Mutating a helical minibinder against a BrnT family toxin

A phenylalanine on a target helix, just ahead of a run of acidic loop residues, was the landmark of this site. The target was a BrnT family toxin from Candidatus Gottesmanbacteria bacterium, and the binder an 82-residue minibinder. All structures and outcomes here were computed rather than measured, and real binding may differ.

Target sequence: MTLKPGIVSFDWDEGNLDKSRRKHGVTPEEAESVFSDEEGFVLPDERHSDQEERQVLFGKSDRQRHLFVVFTIRDSTVRIISARGMHRKEIVKYETIKKDTDV

Starting binder: SERVRRFYEVRLNIYMYQVFRYLERNGASEETLREVVEFLRKMEEVLEEVLRTAKDEEEAIVELVREMRRIFKELMKILRAQ

A model of the two together, with the target as the first chain:
Amino acid sequence: MTLKPGIVSFDWDEGNLDKSRRKHGVTPEEAESVFSDEEGFVLPDERHSDQEERQVLFGKSDRQRHLFVVFTIRDSTVRIISARGMHRKEIVKYETIKKDTDV
Amino acid sequence: SERVRRFYEVRLNIYMYQVFRYLERNGASEETLREVVEFLRKMEEVLEEVLRTAKDEEEAIVELVREMRRIFKELMKILRAQ
Repeated sequence: MTLKPGIVSFDWDEGNLDKSRRKHGVTPEEAESVFSDEEGFVLPDERHSDQEERQVLFGKSDRQRHLFVVFTIRDSTVRIISARGMHRKEIVKYETIKKDTDV
Repeated sequence: SERVRRFYEVRLNIYMYQVFRYLERNGASEETLREVVEFLRKMEEVLEEVLRTAKDEEEAIVELVREMRRIFKELMKILRAQ
């Protein structure tokens, strides 16, 4: 049996390439690294429910920052819409879920 | 519900991304691949159970977040023990 990875690429263009860097100091590379956080979790993006199916990834980057990443995914390609630092309450939630699900 | 199934598919894609990155770094055996297949079977079971029992989409997503994370952590524990 041959298994394929779930994500094969990240989609960057002029519409999203520098957006999070300018607004939040998060580079594309750091935002991508959040998808490797095994402790991360995903929720639907309630704020933009009438737009393309957006999700939020709560995770830690490869620089150990707690990031809130808004993204879409189509045909195993991820489009990162924005990435910012988590708010205090979001960090608490992330750490609580991580602690509660350790086996 | 289509929204719940889509959420599940997105989350599973991210878990599979992480599983395959682990296997690329650490190698994969036939036993390892059997564990991944069993993981996928468990994920399908959880989705169908949640769709049958949840009162609404919000409850379904909350249950999926909890159960899928548990199943993923179980897989990674098994893979790391090998």

The binder's first helix lay across that phenylalanine, Phe35, and the adjoining target strands. Its second helix met the target's N-terminus, and its third faced the acidic loop and the target's C-terminal end. Each candidate was made from the incumbent, the best design up to that point.

1. Y17L replaced a first-helix tyrosine that rested against target Ile7 and Phe35. The mutation likely disfavored complex formation, and strongly. No reliable pose emerged, so there were no new contacts to read, but leucine may have lacked the reach and flat face needed to cover this hydrophobic patch.

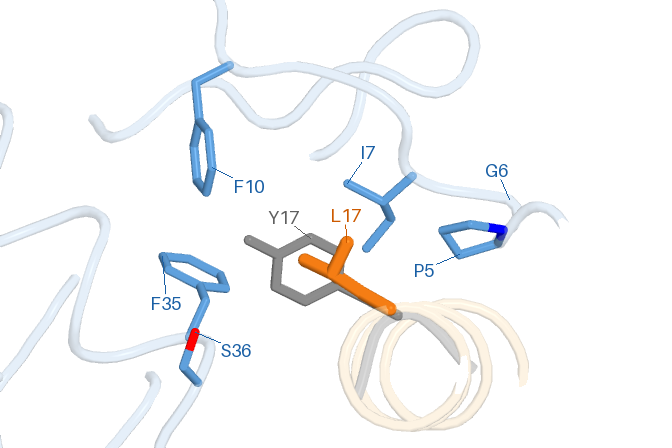
Y17L near target Ile7, Phe10 and Phe35, with the old side chain gray, the new one orange and target residues blue. Each close-up shows one of several predicted models, with close polar atoms joined by dashes; the text follows the consensus of the predictions, so the two can differ.

2. I14M changed the isoleucine one turn earlier, which sat against target Phe35 and Phe71. In the model, it rendered the binder far less sticky, and the complex could not be placed with confidence. Methionine is also hydrophobic, which suggested that isoleucine's compact, branched shape mattered.

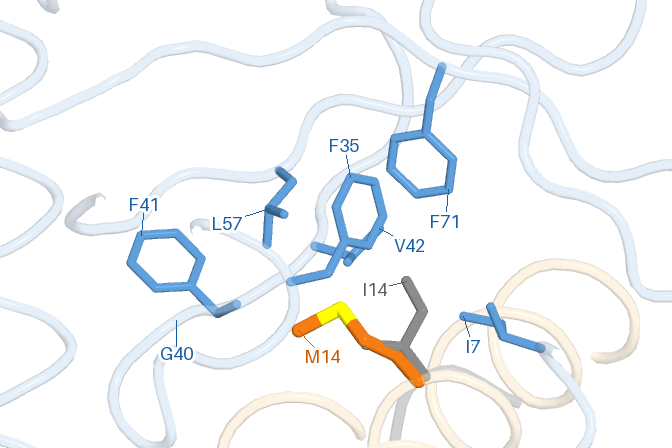
I14M among target residues including Phe35, Val42, Leu57 and Phe71.

3. Q18R altered a first-helix glutamine that hydrogen-bonded to the target backbone at Phe35 and Asp37 and touched Ser36 and Glu38. With Q18R, predicted binding weakened. Arginine kept those bonds and also reached the backbone of target Gly40, while binder Arg11 switched from that backbone to Val42's. Displacing Arg11 may have cost more than the new bond returned.

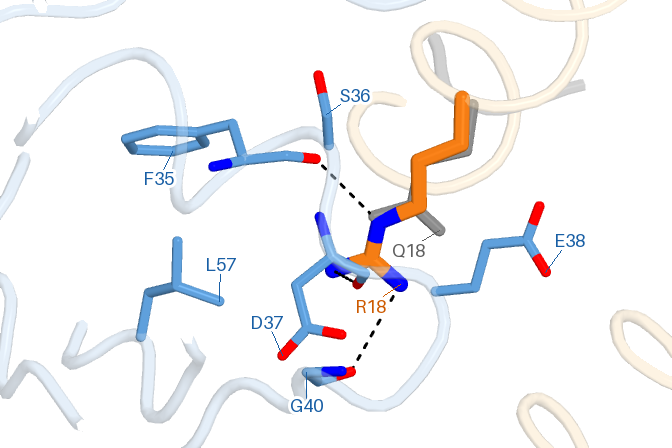
Q18R beside target Phe35, Ser36, Asp37, Glu38 and Gly40.

4. Y17H put histidine in place of the tyrosine lying on target Ile7 and Phe35. This likely disfavored complex formation. Histidine kept the same partners, although binder Arg6 lost its hydrogen bond to the backbone of target Ile73. As the penalty was milder than with leucine, an aromatic ring seemed useful here, and a large one preferable.

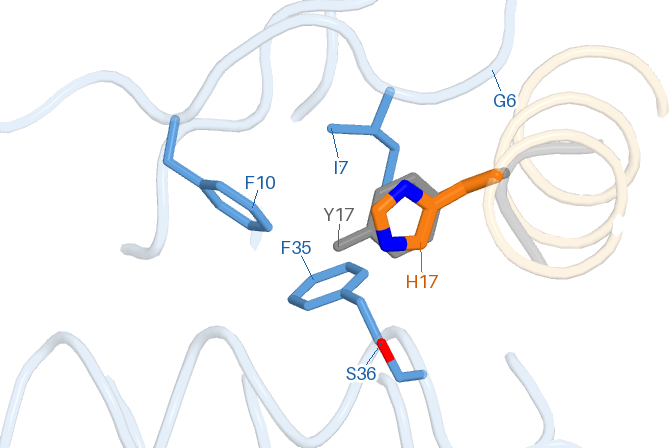
Y17H with target Ile7, Phe10 and Phe35.

5. I14D introduced an acid where the binder's isoleucine met target Phe35 and Phe71. The binder was predicted to be much less sticky and had no dependable docking position. Burying a carboxylate against aromatic rings would strip away its water without offering a partner, a plausible source of the penalty.

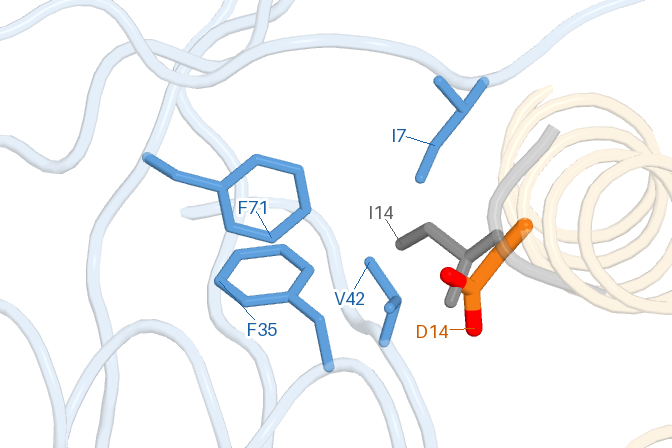
I14D with target Ile7, Phe35, Val42 and Phe71.

6. I14F exchanged the same isoleucine for an aromatic ring, next to target Phe35 and Phe71. With I14F, modelled binding weakened sharply, and the pose was again uncertain. The ring was probably too bulky. Together, the methionine, aspartate and phenylalanine results pointed to a site selective for shape as well as hydrophobicity.

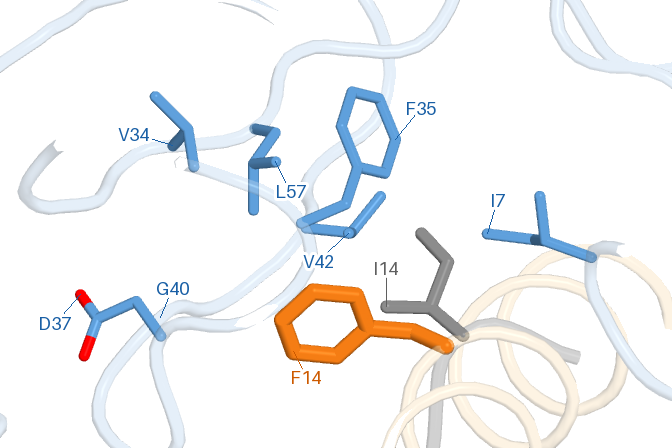
I14F near target Val34, Phe35, Val42 and Leu57.

7. F72E replaced a third-helix phenylalanine that leaned on target Glu38. The mutation likely disfavored complex formation. The new glutamate hardly reached Glu38, so the cost probably combined lost packing with repulsion from the acidic loop.

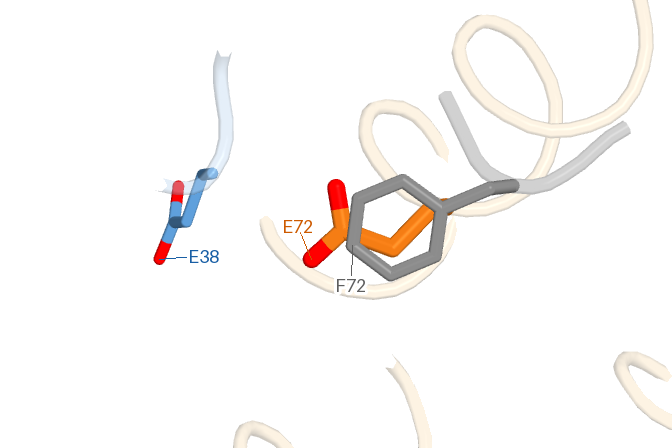
F72E opposite target Glu38.

8. F7E and R80Q came together. Binder Phe7, in the first helix, had covered target Val42, Leu43 and Pro44, while binder Arg80, in the third, formed a salt bridge with target Glu38. The pair rendered the binder less sticky in the prediction. Glu7 hydrogen-bonded to target Gln55 instead of covering the strand, and Gln80 only grazed Glu38. Either mutation could have been responsible.

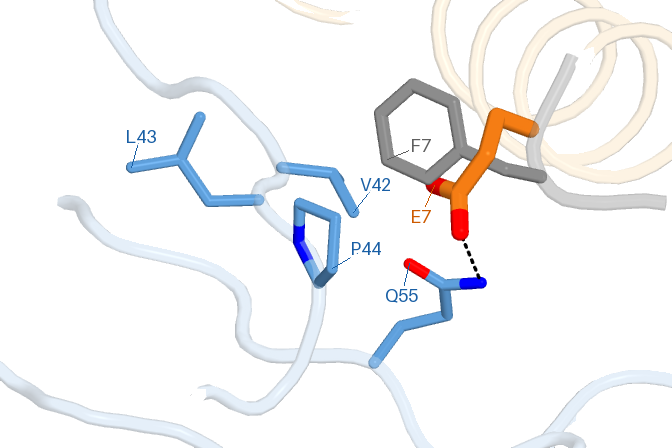
F7E with target Val42, Leu43, Pro44 and Gln55.

9. Q18E swapped an acid for the binder amide that bonded to the backbone of target Phe35 and Asp37. With Q18E, expected binding fell steeply, leaving no trustworthy pose. Unlike glutamine and arginine, charged glutamate cannot donate hydrogen bonds to backbone carbonyls. That, along with the acidic surroundings, could explain why it fared worse than arginine.

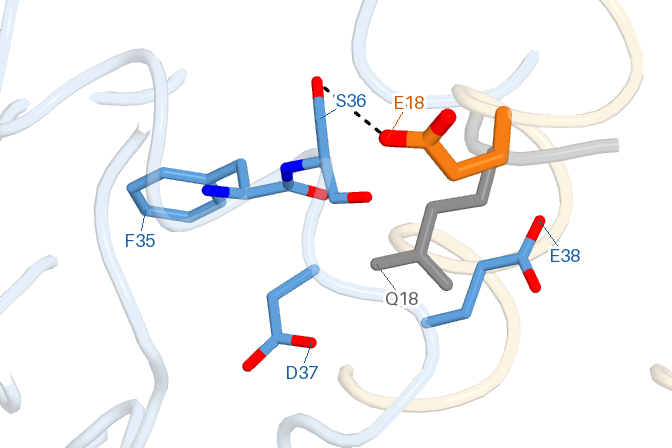
Q18E beside target Phe35, Ser36, Asp37 and Glu38.

10. M76R changed a third-helix methionine that just brushed target Glu38. It likely left complex formation unaffected and was not kept. Arginine formed salt bridges with target Glu38 and Glu39, but such pairs may only have repaid the cost of desolvating and ordering a long side chain.

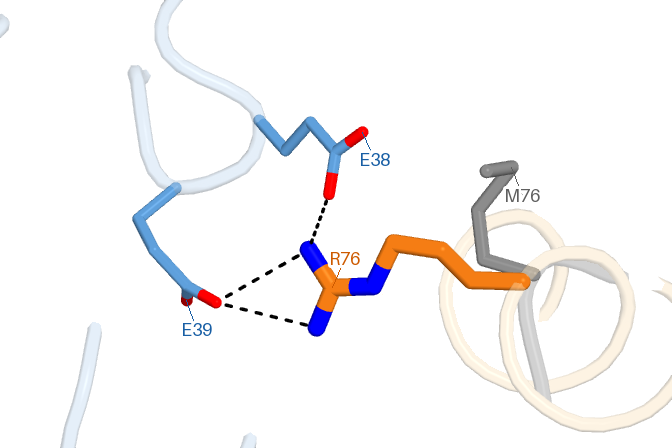
M76R with target Glu38 and Glu39.

11. F20Q and K77D altered a first-helix ring lying on target Lys4 and Pro5 and a third-helix lysine with no lasting target contact. The modelled binder came out about as sticky as before, and the incumbent stayed. Gln20 still touched Pro5 and hydrogen-bonded to the target backbone at Lys4 and Gly6, perhaps trading packing for polar bonds. Asp77 found no steady partner.

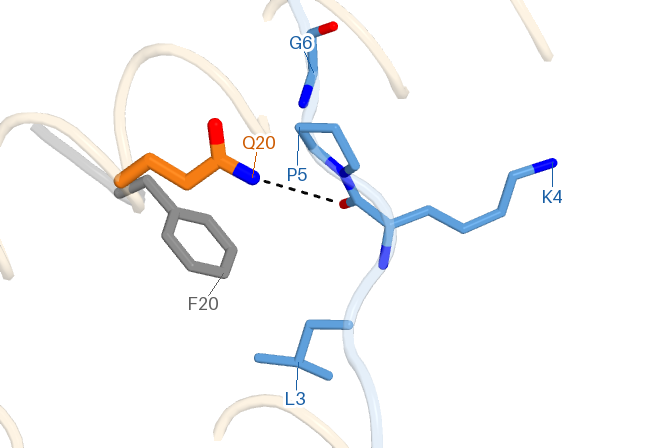
F20Q along target Leu3, Lys4, Pro5 and Gly6.

12. V10P replaced a first-helix valine nestled against target Gln55, Phe71 and Ile73. With V10P, predicted binding held steady, and valine was retained. Proline touched the same residues, though binder Arg6 lost its bond to the Ile73 backbone. Proline usually strains a helix, but its small nonpolar ring apparently filled this space adequately.

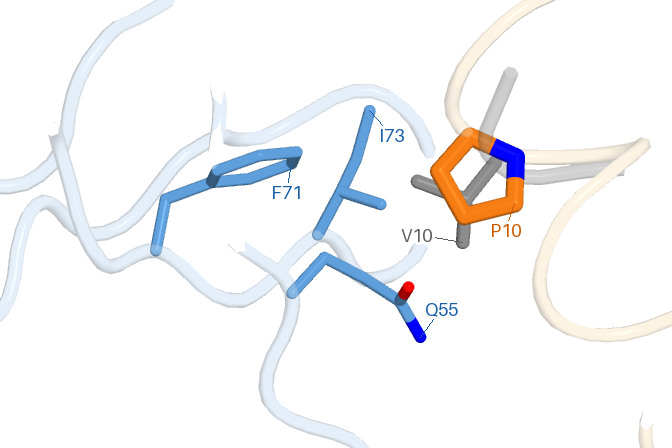
V10P with target Gln55, Phe71 and Ile73.

13. M16L changed a first-helix methionine in glancing contact with target Lys4, Pro5 and Gly6. It likely made little difference to complex formation, so the starting design remained the incumbent. Leucine merely skimmed Lys4 and Gly6, consistent with a peripheral position.

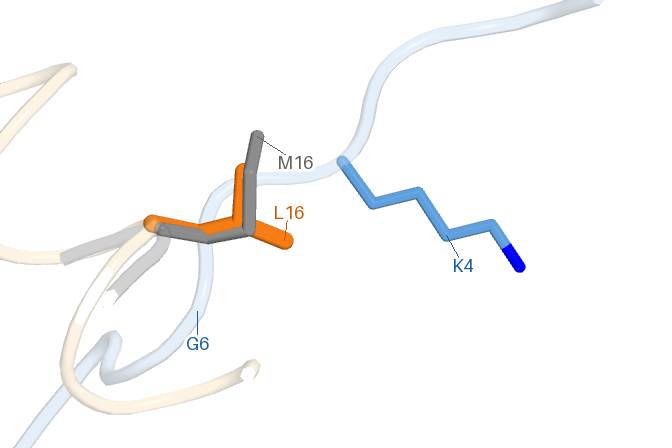
M16L near target Lys4 and Gly6.

14. F7N put a small amide in place of the binder ring covering target Val42, Leu43 and Pro44. It rendered the binder stickier in the model, and this candidate became the incumbent. Asn7 hydrogen-bonded to the Val42 backbone, a bond glutamate had not made, suggesting that the strand suited a neutral polar partner. Contacts shifted elsewhere too: binder Arg66 reached target Thr101, and binder Ile14 left target Phe71.

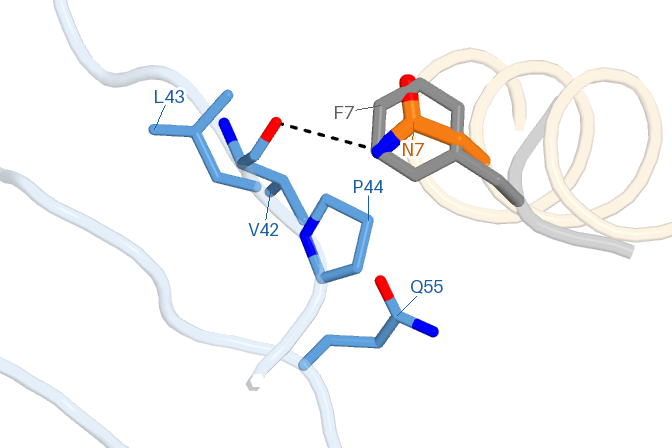
F7N with target Val42, Leu43, Pro44 and Gln55.

15. Y8F and R66Y were added on top of F7N. Binder Tyr8, in the first helix, had no persistent target contact, and Arg66, in the third, touched target Thr101. With these mutations, computed binding improved, and both were carried forward. Tyr66 lay against Ile97, Asp100 and Thr101 of the target's C-terminal helix and hydrogen-bonded to Asp100, while Phe8 stayed unengaged. That made R66Y the likelier contributor, though it was never tested alone.

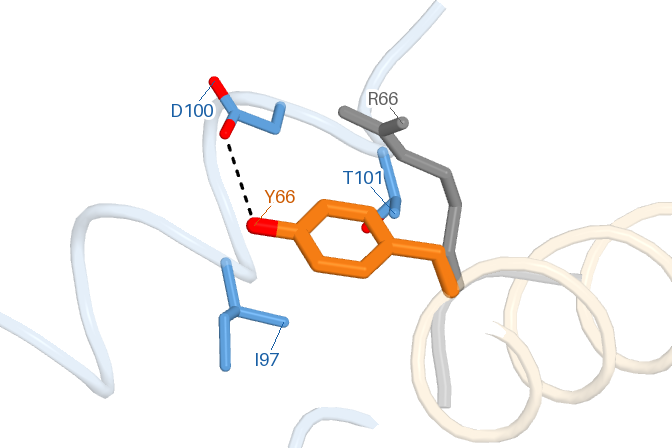
R66Y beside target Ile97, Asp100 and Thr101.

16. R69M replaced a third-helix arginine that formed a salt bridge with target Glu39, hydrogen-bonded to its backbone and to Thr101, and touched Ile97 and Lys98. The mutation likely favored complex formation and joined the incumbent. Methionine gave up the polar bonds but fitted against Glu39, Ile97 and Thr101, while binder Arg70 settled onto target Thr101 and Val103. A nonpolar chain may have been cheaper to bury beside Ile97 than a charge.

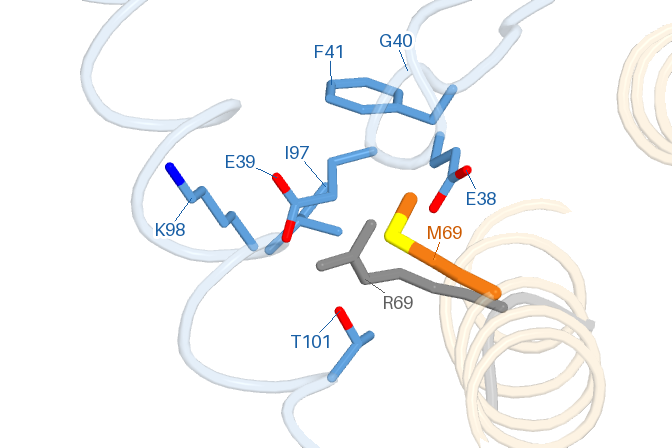
R69M among target residues including Glu39, Ile97 and Thr101.

17. R80Y changed the arginine near the binder's C-terminus that paired with target Glu38. The binder was predicted to be far less sticky, and the mutation was dropped. Tyrosine made no stable target contact, and binder Asn7 and Arg11 lost their bonds to the target backbone at Val42 and Gly40. The salt bridge may have steadied the whole pose, a reading compatible with the candidate that included R80Q.

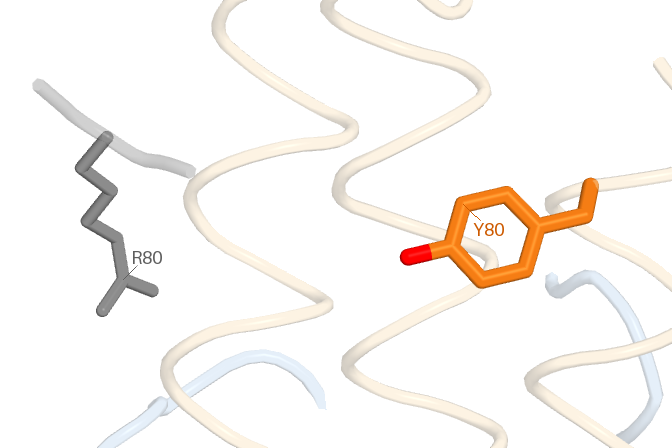
R80Y, with the old binder laid onto the new pose and no target residue near enough to draw.

18. V65P and E67G both fell in the third helix, where Val65 rested on target Phe41 and Ile97 and Glu67 had no regular target partner. With the pair, modelled binding held steady, and neither was adopted. Pro65 retained only a light touch, and Gly67 stayed out of the interface. Binder Arg6 regained an earlier salt bridge with target Glu53, possibly offsetting the looser packing.

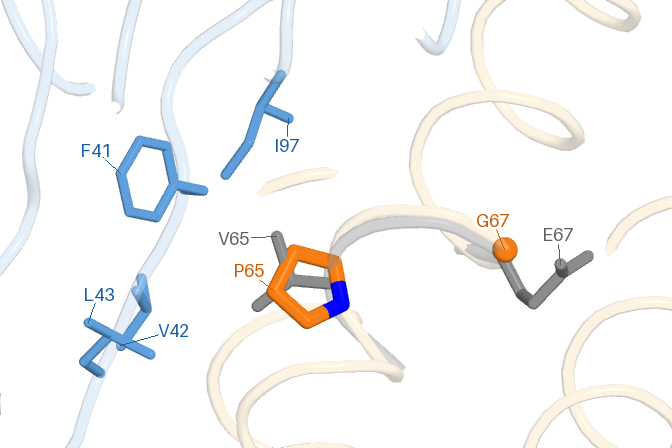
V65P and E67G with target Phe41, Val42, Leu43 and Ile97.

19. R70V shortened the third-helix side chain lying along target Thr101 and Val103. It likely disfavored complex formation by a wide margin. Valine kept Thr101 but lost Val103. Farther away, binder Arg3 lost a salt bridge with target Glu46, and binder Asn7 and Arg11 lost their bonds to the target backbone. Arginine's reach may have helped hold the binder in register.

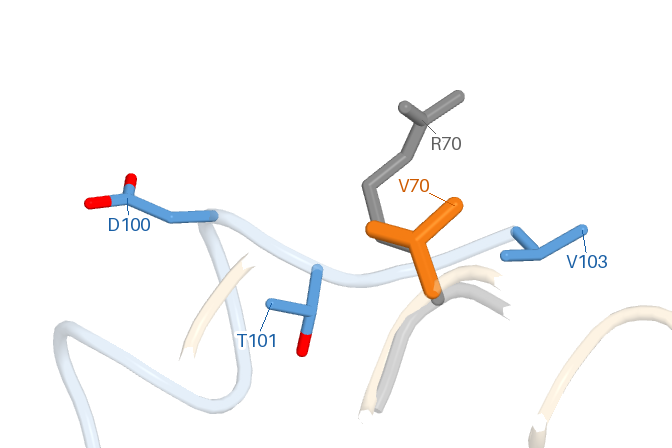
R70V near target Asp100, Thr101 and Val103.

The best design overall was candidate 16, which carried F7N, Y8F, R66Y and R69M. It had a confidently modelled interface and was predicted to bind far better than the start.

Final binder: SERVRRNFEVRLNIYMYQVFRYLERNGASEETLREVVEFLRKMEEVLEEVLRTAKDEEEAIVELVYEMMRIFKELMKILRAQ

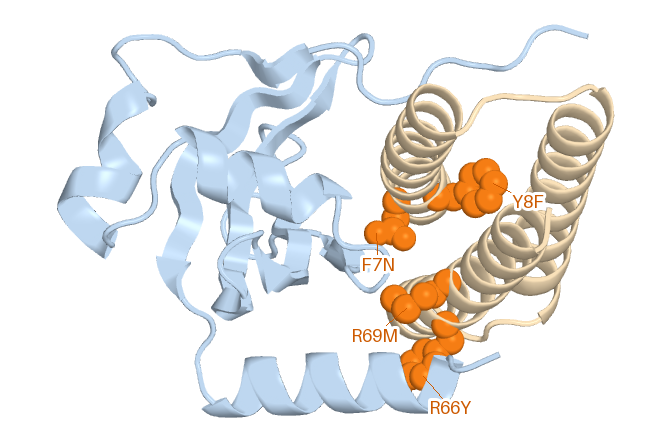
The whole final complex, with the target pale blue, the binder pale orange and side chains that differ from the start as orange spheres.

On the binder's first helix, the predictions favored isoleucine at 14 and a large aromatic ring at 17, both against target Phe35, flanked by neutral amides at 7 and 18 that hydrogen-bonded to the target backbone. Position 10 accepted either compact nonpolar residue, and positions 16, 20 and 76 tolerated the mutations tried.

On the third helix, they favored tyrosine at 66 (tested only with Y8F) and methionine at 69 around target Ile97, a long arginine at 70 reaching the target's tail, and phenylalanine at 72 and arginine at 80 against target Glu38. They argued against reshaping binder Ile14, shrinking Tyr17, giving up Arg70 or Arg80, and placing acids against target Phe35 or the acidic loop beside it.